# Mutating a nanobody against a DUF4269 protein

A phenylalanine on a β-strand, surrounded by acidic and basic side chains, marked the binding site on the target, a DUF4269 domain-containing protein from Paenibacillaceae. The binder was a 119-residue nanobody. All structures and changes in binding were predicted by computation, and none was checked by measurement.

Target sequence: MIDEWKNIEYLKSGTPTQMEVYQLLKKHKLLELLQDYSPILVGTVPIGVHIQSSDLDIICEVRNFEKFEKAVKAHFKHLADFSFIRRVVEGIERVKINFTIEGWPIEIFGQNKPTHEQNGFIHMIIEDRMLKLFGKQFKEQIIKLKREGLKTEPAFANLLQLEGDPYLTLLEMSNWTDEELKNNYRI

Starting binder: EVQLLESGGGLVQPGGSLRLSCAASGRTDNIYSMAWFRQAPGKERELVSEIIYDGRTNYADSVKGRFTISRDNSKNTLYLQMNSLKPEDTAVYYCNAIEYTHFSRDIYWGQGTLVTVSS

Residues were numbered sequentially along each chain, without an antibody scheme. The binder's CDR3 loop lay against that phenylalanine, target Phe109, while CDR1 and CDR2 reached target Lys151, Pro154 and Pro166. Each round mutated the running best, initially the starting binder.

## Round 1: Tyr32Ser/Arg105Tyr

Binder Tyr32 in CDR1 rested against target Pro166, and Arg105 in CDR3 grazed target Asp165. Introducing Tyr32Ser/Arg105Tyr left predicted affinity about the same, and the starting design was kept.

Ser32 hydrogen-bonded to target Asp165, while Tyr105 lay against target Val89 and hydrogen-bonded to Glu90 and, through backbone, Arg94. Binder Tyr53 shifted from target Leu150 and Pro154 to Gly164, Asp165 and Pro166. Gains and losses may have cancelled.

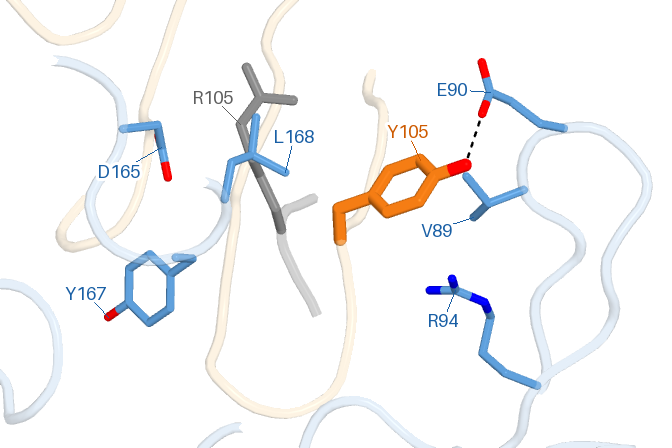
Arg105Tyr near target Val89, Glu90, Arg94 and Asp165, with the old side chain gray, the new one orange and target residues blue. Each close-up shows one of several predicted models, with close polar atoms joined by dashes; the text goes by what most predictions agree on, which may be fewer bonds.

## Round 2: Asn30Pro/Tyr32Val

In CDR1, Asn30 hydrogen-bonded to target Lys151, and Tyr32 met target Pro166. For Asn30Pro/Tyr32Val, predicted binding was lower, and the pair was dropped.

The variant could not be placed reliably on the target. Proline lacks asparagine's side-chain amide and restricts the backbone, while valine is much shorter than tyrosine, so either could have unsettled the loop.

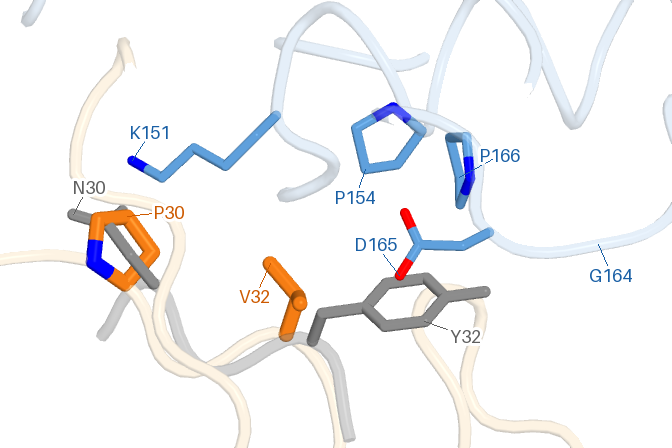
Asn30Pro/Tyr32Val near target Lys151 and Pro166.

## Round 3: Arg27Tyr/Ile107Leu

Arg27 in CDR1 formed a salt bridge with target Glu107, close to the like charge of target Lys96. Binder Ile107 in CDR3 brushed target Glu90. For Arg27Tyr/Ile107Leu, the predicted verdict on binding was unfavorable, and the starting design stayed.

The binding mode was uncertain. Losing the salt bridge was a plausible cause, although the two mutations were not separated.

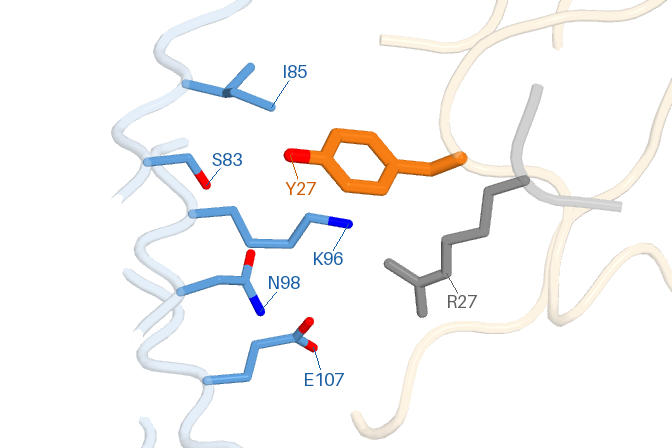
Arg27Tyr near target Lys96 and Glu107.

## Round 4: Ser104His

Ser104 in CDR3 hydrogen-bonded to target Arg94. Against the running best, the Ser104His variant was predicted to bind better, and it took over that role.

His104 packed against target Lys96 and Phe109. Binder Glu99 and Asp106 gained salt bridges to Lys96, and binder His102 gained a backbone hydrogen bond with target His123. The imidazole probably covered surface that serine could not reach and helped seat the loop.

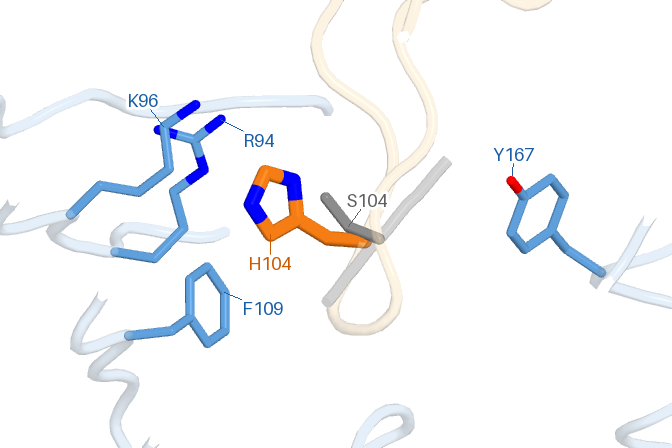
Ser104His near target Arg94, Lys96 and Phe109.

## Round 5: Tyr100Arg/Phe103Leu

In CDR3, Tyr100 hydrogen-bonded to target Asp165 and lay against Tyr167, while Phe103 contacted target Asp57, Ile59, Glu107 and Phe109. Tighter binding was computed for Tyr100Arg/Phe103Leu, and both mutations were carried forward.

Arg100 formed a salt bridge with target Asp165 and retained the Tyr167 contact. Leu103 touched only target Asp57 and Phe109, and binder His104 gained a hydrogen bond to target Glu107. Charge pairing, extra room for the histidine, or both could have helped.

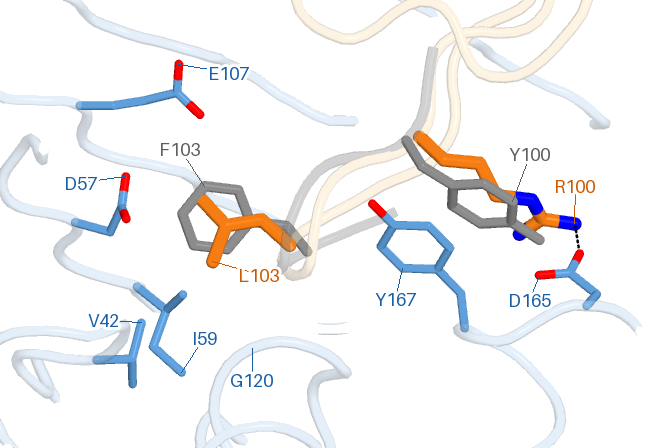
Tyr100Arg/Phe103Leu near target Asp57, Ile59, Glu107, Asp165 and Tyr167.

## Round 6: Arg105Lys/Ile107Val

Binder Arg105 now formed a salt bridge with target Glu90 and a backbone hydrogen bond with Arg94. Binder Ile107 lay against target Val89 and Glu90, with a backbone hydrogen bond to Arg87. With Arg105Lys/Ile107Val applied, binding was expected to stay flat, and the running best was unchanged.

Lys105 preserved the salt bridge, whereas Val107 only skimmed target Arg87. This edge of the interface apparently tolerated conservative changes.

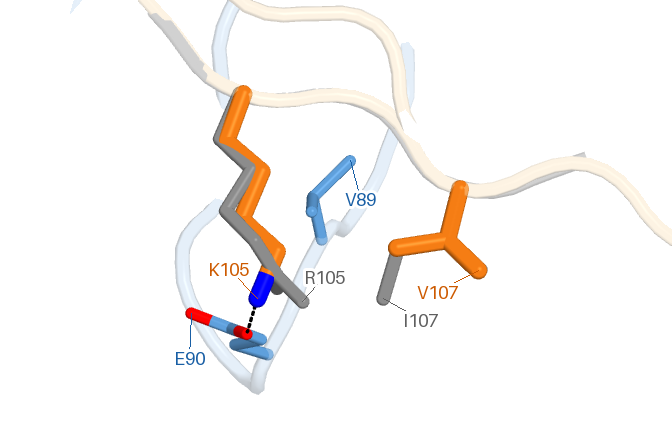
Arg105Lys/Ile107Val near target Val89 and Glu90.

## Round 7: Tyr32Val/Arg105Ser

Binder Tyr32 contacted target Pro166 and Tyr167, and Arg105 paired with target Glu90. Introducing Tyr32Val/Arg105Ser lowered predicted affinity, and neither mutation was kept.

Val32 retained only the Tyr167 contact, and Ser105 only the backbone bond to target Arg94. Binder Arg27, Asn30 and Tyr53 lost their links to target Glu107, Lys151 and Pro154, respectively. Despite some new packing elsewhere, this suggested a loosening of CDR1 and CDR2.

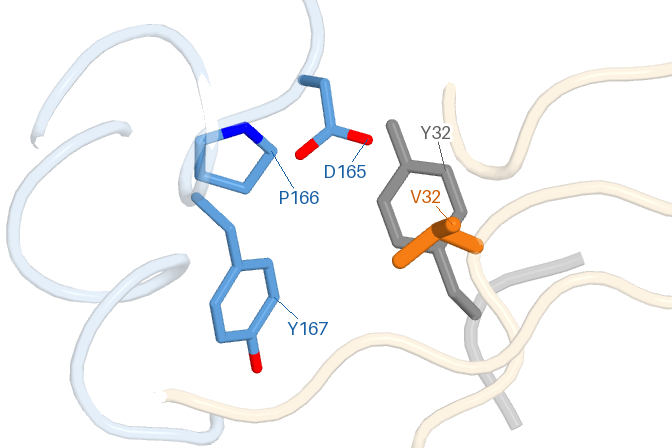
Tyr32Val near target Pro166 and Tyr167.

## Round 8: Thr101Val/Asp106Ile

In CDR3, Thr101 lightly touched target Tyr167, and Asp106 formed salt bridges with target Arg87, Arg94 and Lys96. For Thr101Val/Asp106Ile, predicted binding was far lower, and the pair was discarded.

No dependable model of the complex emerged. A bulky hydrophobic residue among basic side chains may have been costly, or the two β-branched replacements may have altered the loop's shape.

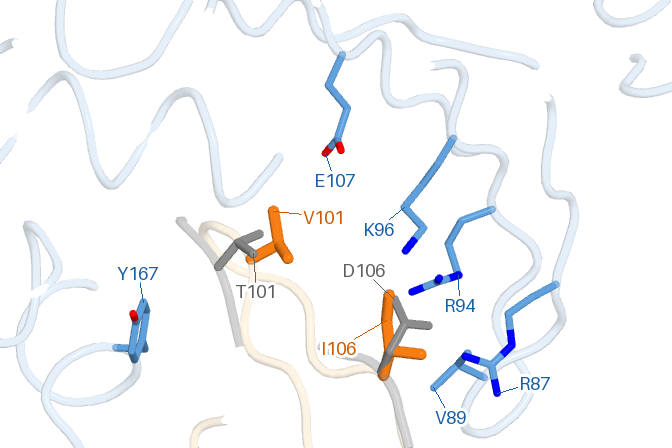
Thr101Val/Asp106Ile, laid onto the earlier design's pose, near target Arg87, Arg94, Lys96 and Tyr167.

## Round 9: Tyr53Lys

Tyr53 in CDR2 lay against target Pro154 and Pro166. The computed verdict on Tyr53Lys was unfavorable for binding, so tyrosine stayed.

Lys53 found no lasting partner, and binder Tyr32 lost its contact with target Tyr167. Aromatic rings stack well against proline, and a flexible, charged chain probably could not replace that flat face.

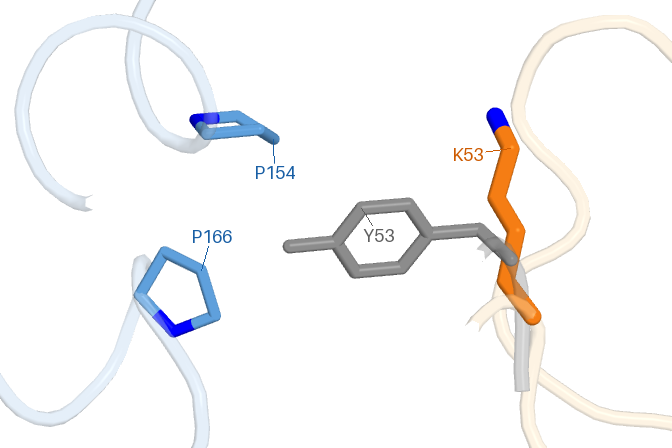
Tyr53Lys near target Pro154 and Pro166.

## Round 10: Arg100Lys/Ile107Phe

Binder Arg100 paired with target Asp165 and lay against Tyr167, while binder Ile107 contacted target Arg87, Val89 and Glu90. The Arg100Lys/Ile107Phe variant was predicted to bind better than the running best and replaced it.

Lys100 kept both of arginine's interactions. Phe107 covered target Val89 and Glu90 without the backbone bond to Arg87, and binder Glu1 gained a salt bridge to target Lys96. The broader ring may have packed better, but neither mutation was tested alone.

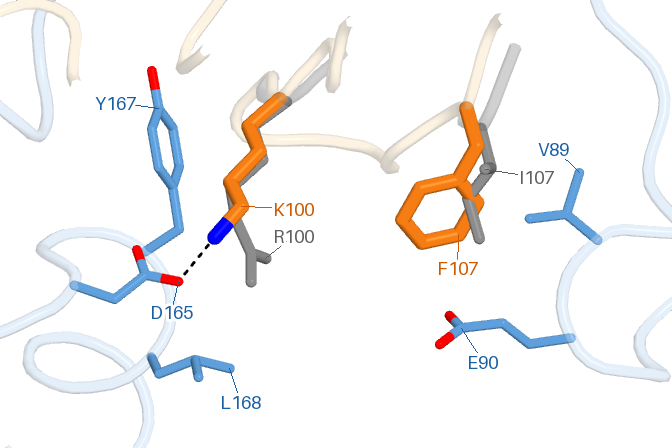
Arg100Lys/Ile107Phe near target Val89, Glu90, Asp165 and Tyr167.

## Round 11: Tyr108Phe

Tyr108 in CDR3 made only glancing contact with target Arg87 and Lys96. Essentially unaltered binding was computed for Tyr108Phe, which was not adopted.

Phe108 settled against target Arg87. The hydroxyl seemed to contribute little at this peripheral position.

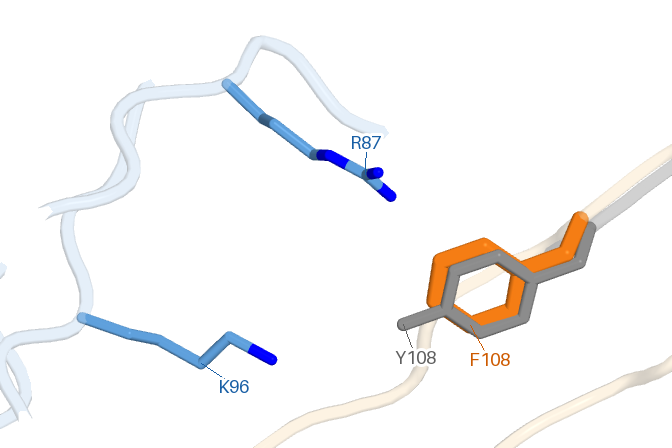
Tyr108Phe near target Arg87 and Lys96.

## Round 12: Asp106Gly

Binder Asp106 still formed salt bridges with target Arg87, Arg94 and Lys96. With Asp106Gly applied, predicted binding stayed about flat, and the running best was retained.

Gly106 made no persistent contact, and binder Glu99 also lost its salt bridge to target Lys96. The contacts did not explain this tolerance, although salt bridges often barely repay the cost of shedding water. Loss of charge alone was therefore an unlikely explanation for round 8.

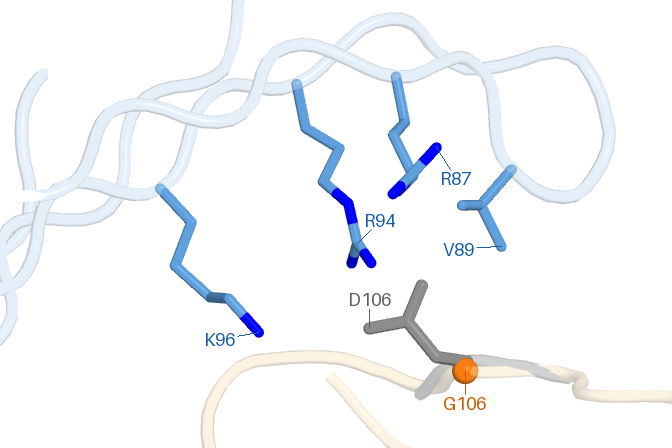
Asp106Gly near target Arg87, Arg94 and Lys96.

## Round 13: Tyr32Ser/Leu103Phe

Binder Tyr32 rested against target Tyr167, and Leu103 against target Asp57 and Phe109. Introducing Tyr32Ser/Leu103Phe sharply lowered predicted affinity, and the pair was dropped.

Ser32 lost steady contact, while Phe103 additionally reached target Val42, Ile59, Glu107 and Gly120. Binder His104 lost its hydrogen bond to target Glu107, and binder Glu1 and Tyr53 lost contacts too. Ser32 and Phe103 had coexisted without penalty in round 1, so the cost probably depended on context, perhaps through crowding of His104.

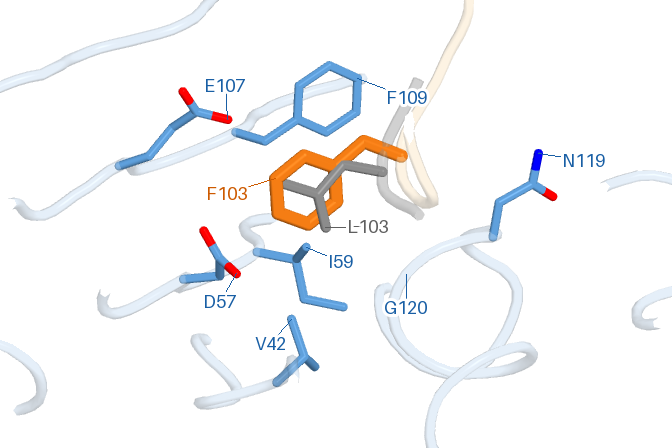
Leu103Phe near target Val42, Asp57, Ile59, Glu107 and Phe109.

## Round 14: Phe107Tyr

Binder Phe107 covered target Val89 and Glu90. For Phe107Tyr, predicted binding was steady, and phenylalanine was kept.

Tyr107 preserved the packing and hydrogen-bonded to target Glu90, and binder Tyr108 gained a hydrogen bond to target Arg87. Binder Arg105 lost its salt bridge to Glu90, however, suggesting an even exchange of polar interactions.

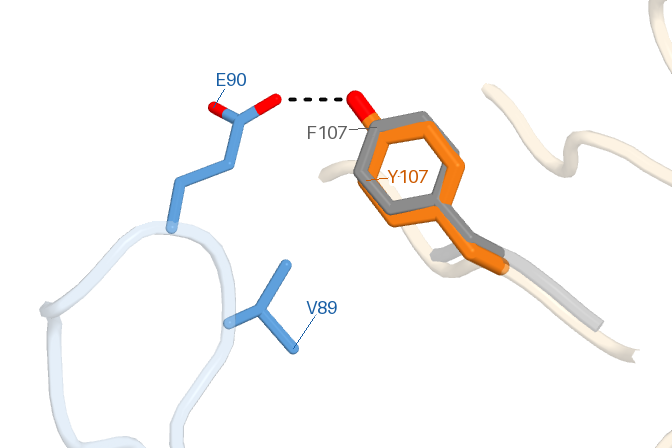
Phe107Tyr near target Val89 and Glu90.

## Round 15: Asp29Ser

Asp29 in CDR1 formed a salt bridge with target Lys151. The predicted verdict on Asp29Ser was neutral, leaving the running best in place.

Ser29 only grazed the lysine. The salt bridge probably added little, perhaps because binder Asn30 also engaged that residue.

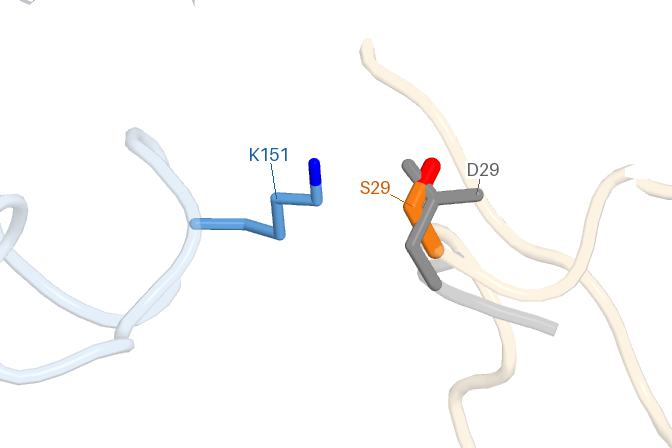
Asp29Ser near target Lys151.

## Round 16: Tyr53Ile/Lys100Leu

Binder Tyr53 contacted target Leu150 and Pro154, while Lys100 paired with target Asp165 and lay against Tyr167. The Tyr53Ile/Lys100Leu variant was predicted to bind far worse than the running best and was discarded.

Ile53 made no stable contact, and Leu100 kept the Tyr167 packing without the salt bridge. Binder Tyr32 lost target Tyr167, as in round 9, and new packing by binder His102 and Tyr108 apparently did not compensate. Both the missing ring and the missing charge may have contributed.

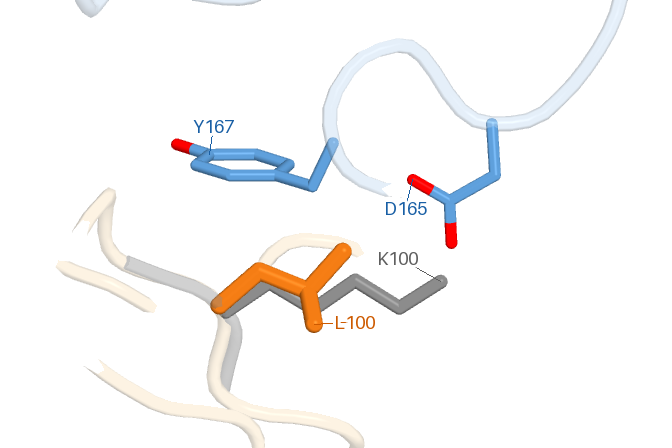
Lys100Leu near target Asp165 and Tyr167.

## The final design and what the target favored

The best design came from round 10 and differed from the start by Tyr100Lys/Phe103Leu/Ser104His/Ile107Phe, all in CDR3. It was predicted to bind far better than the starting nanobody, with a confidently modelled interface.

Final binder: EVQLLESGGGLVQPGGSLRLSCAASGRTDNIYSMAWFRQAPGKERELVSEIIYDGRTNYADSVKGRFTISRDNSKNTLYLQMNSLKPEDTAVYYCNAIEKTHLHRDFYWGQGTLVTVSS

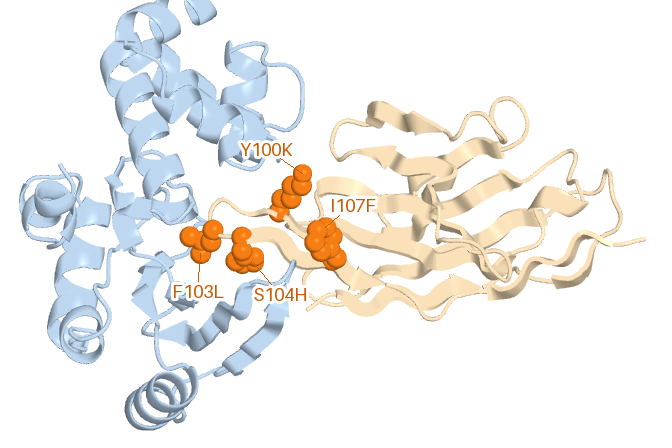
The final complex, with the target pale blue, the binder pale orange and side chains that differ from the start as orange spheres.

The clearest predicted preferences were for histidine at binder position 104, against target Lys96, Glu107 and Phe109, and tyrosine at 53, against the patch around target Pro154. Each was supported by a single mutation. Evidence from paired mutations favored a long basic side chain at binder position 100 facing target Asp165, leucine at 103 beside the histidine, and an aromatic ring at 107 over target Val89. Binder His102, which hydrogen-bonded to target Asp57, was never varied.

The predictions tolerated serine at binder position 29, glycine at 106, tyrosine at 107 and phenylalanine at 108. They disfavored removing the ring at 53 and, less conclusively, replacing Arg27 or Asn30, shrinking Tyr32, or placing hydrophobic aliphatic residues at 100, 101 or 106. Overall, they favored a CDR3 whose neighboring side chains fitted the target together over one that simply made more contacts.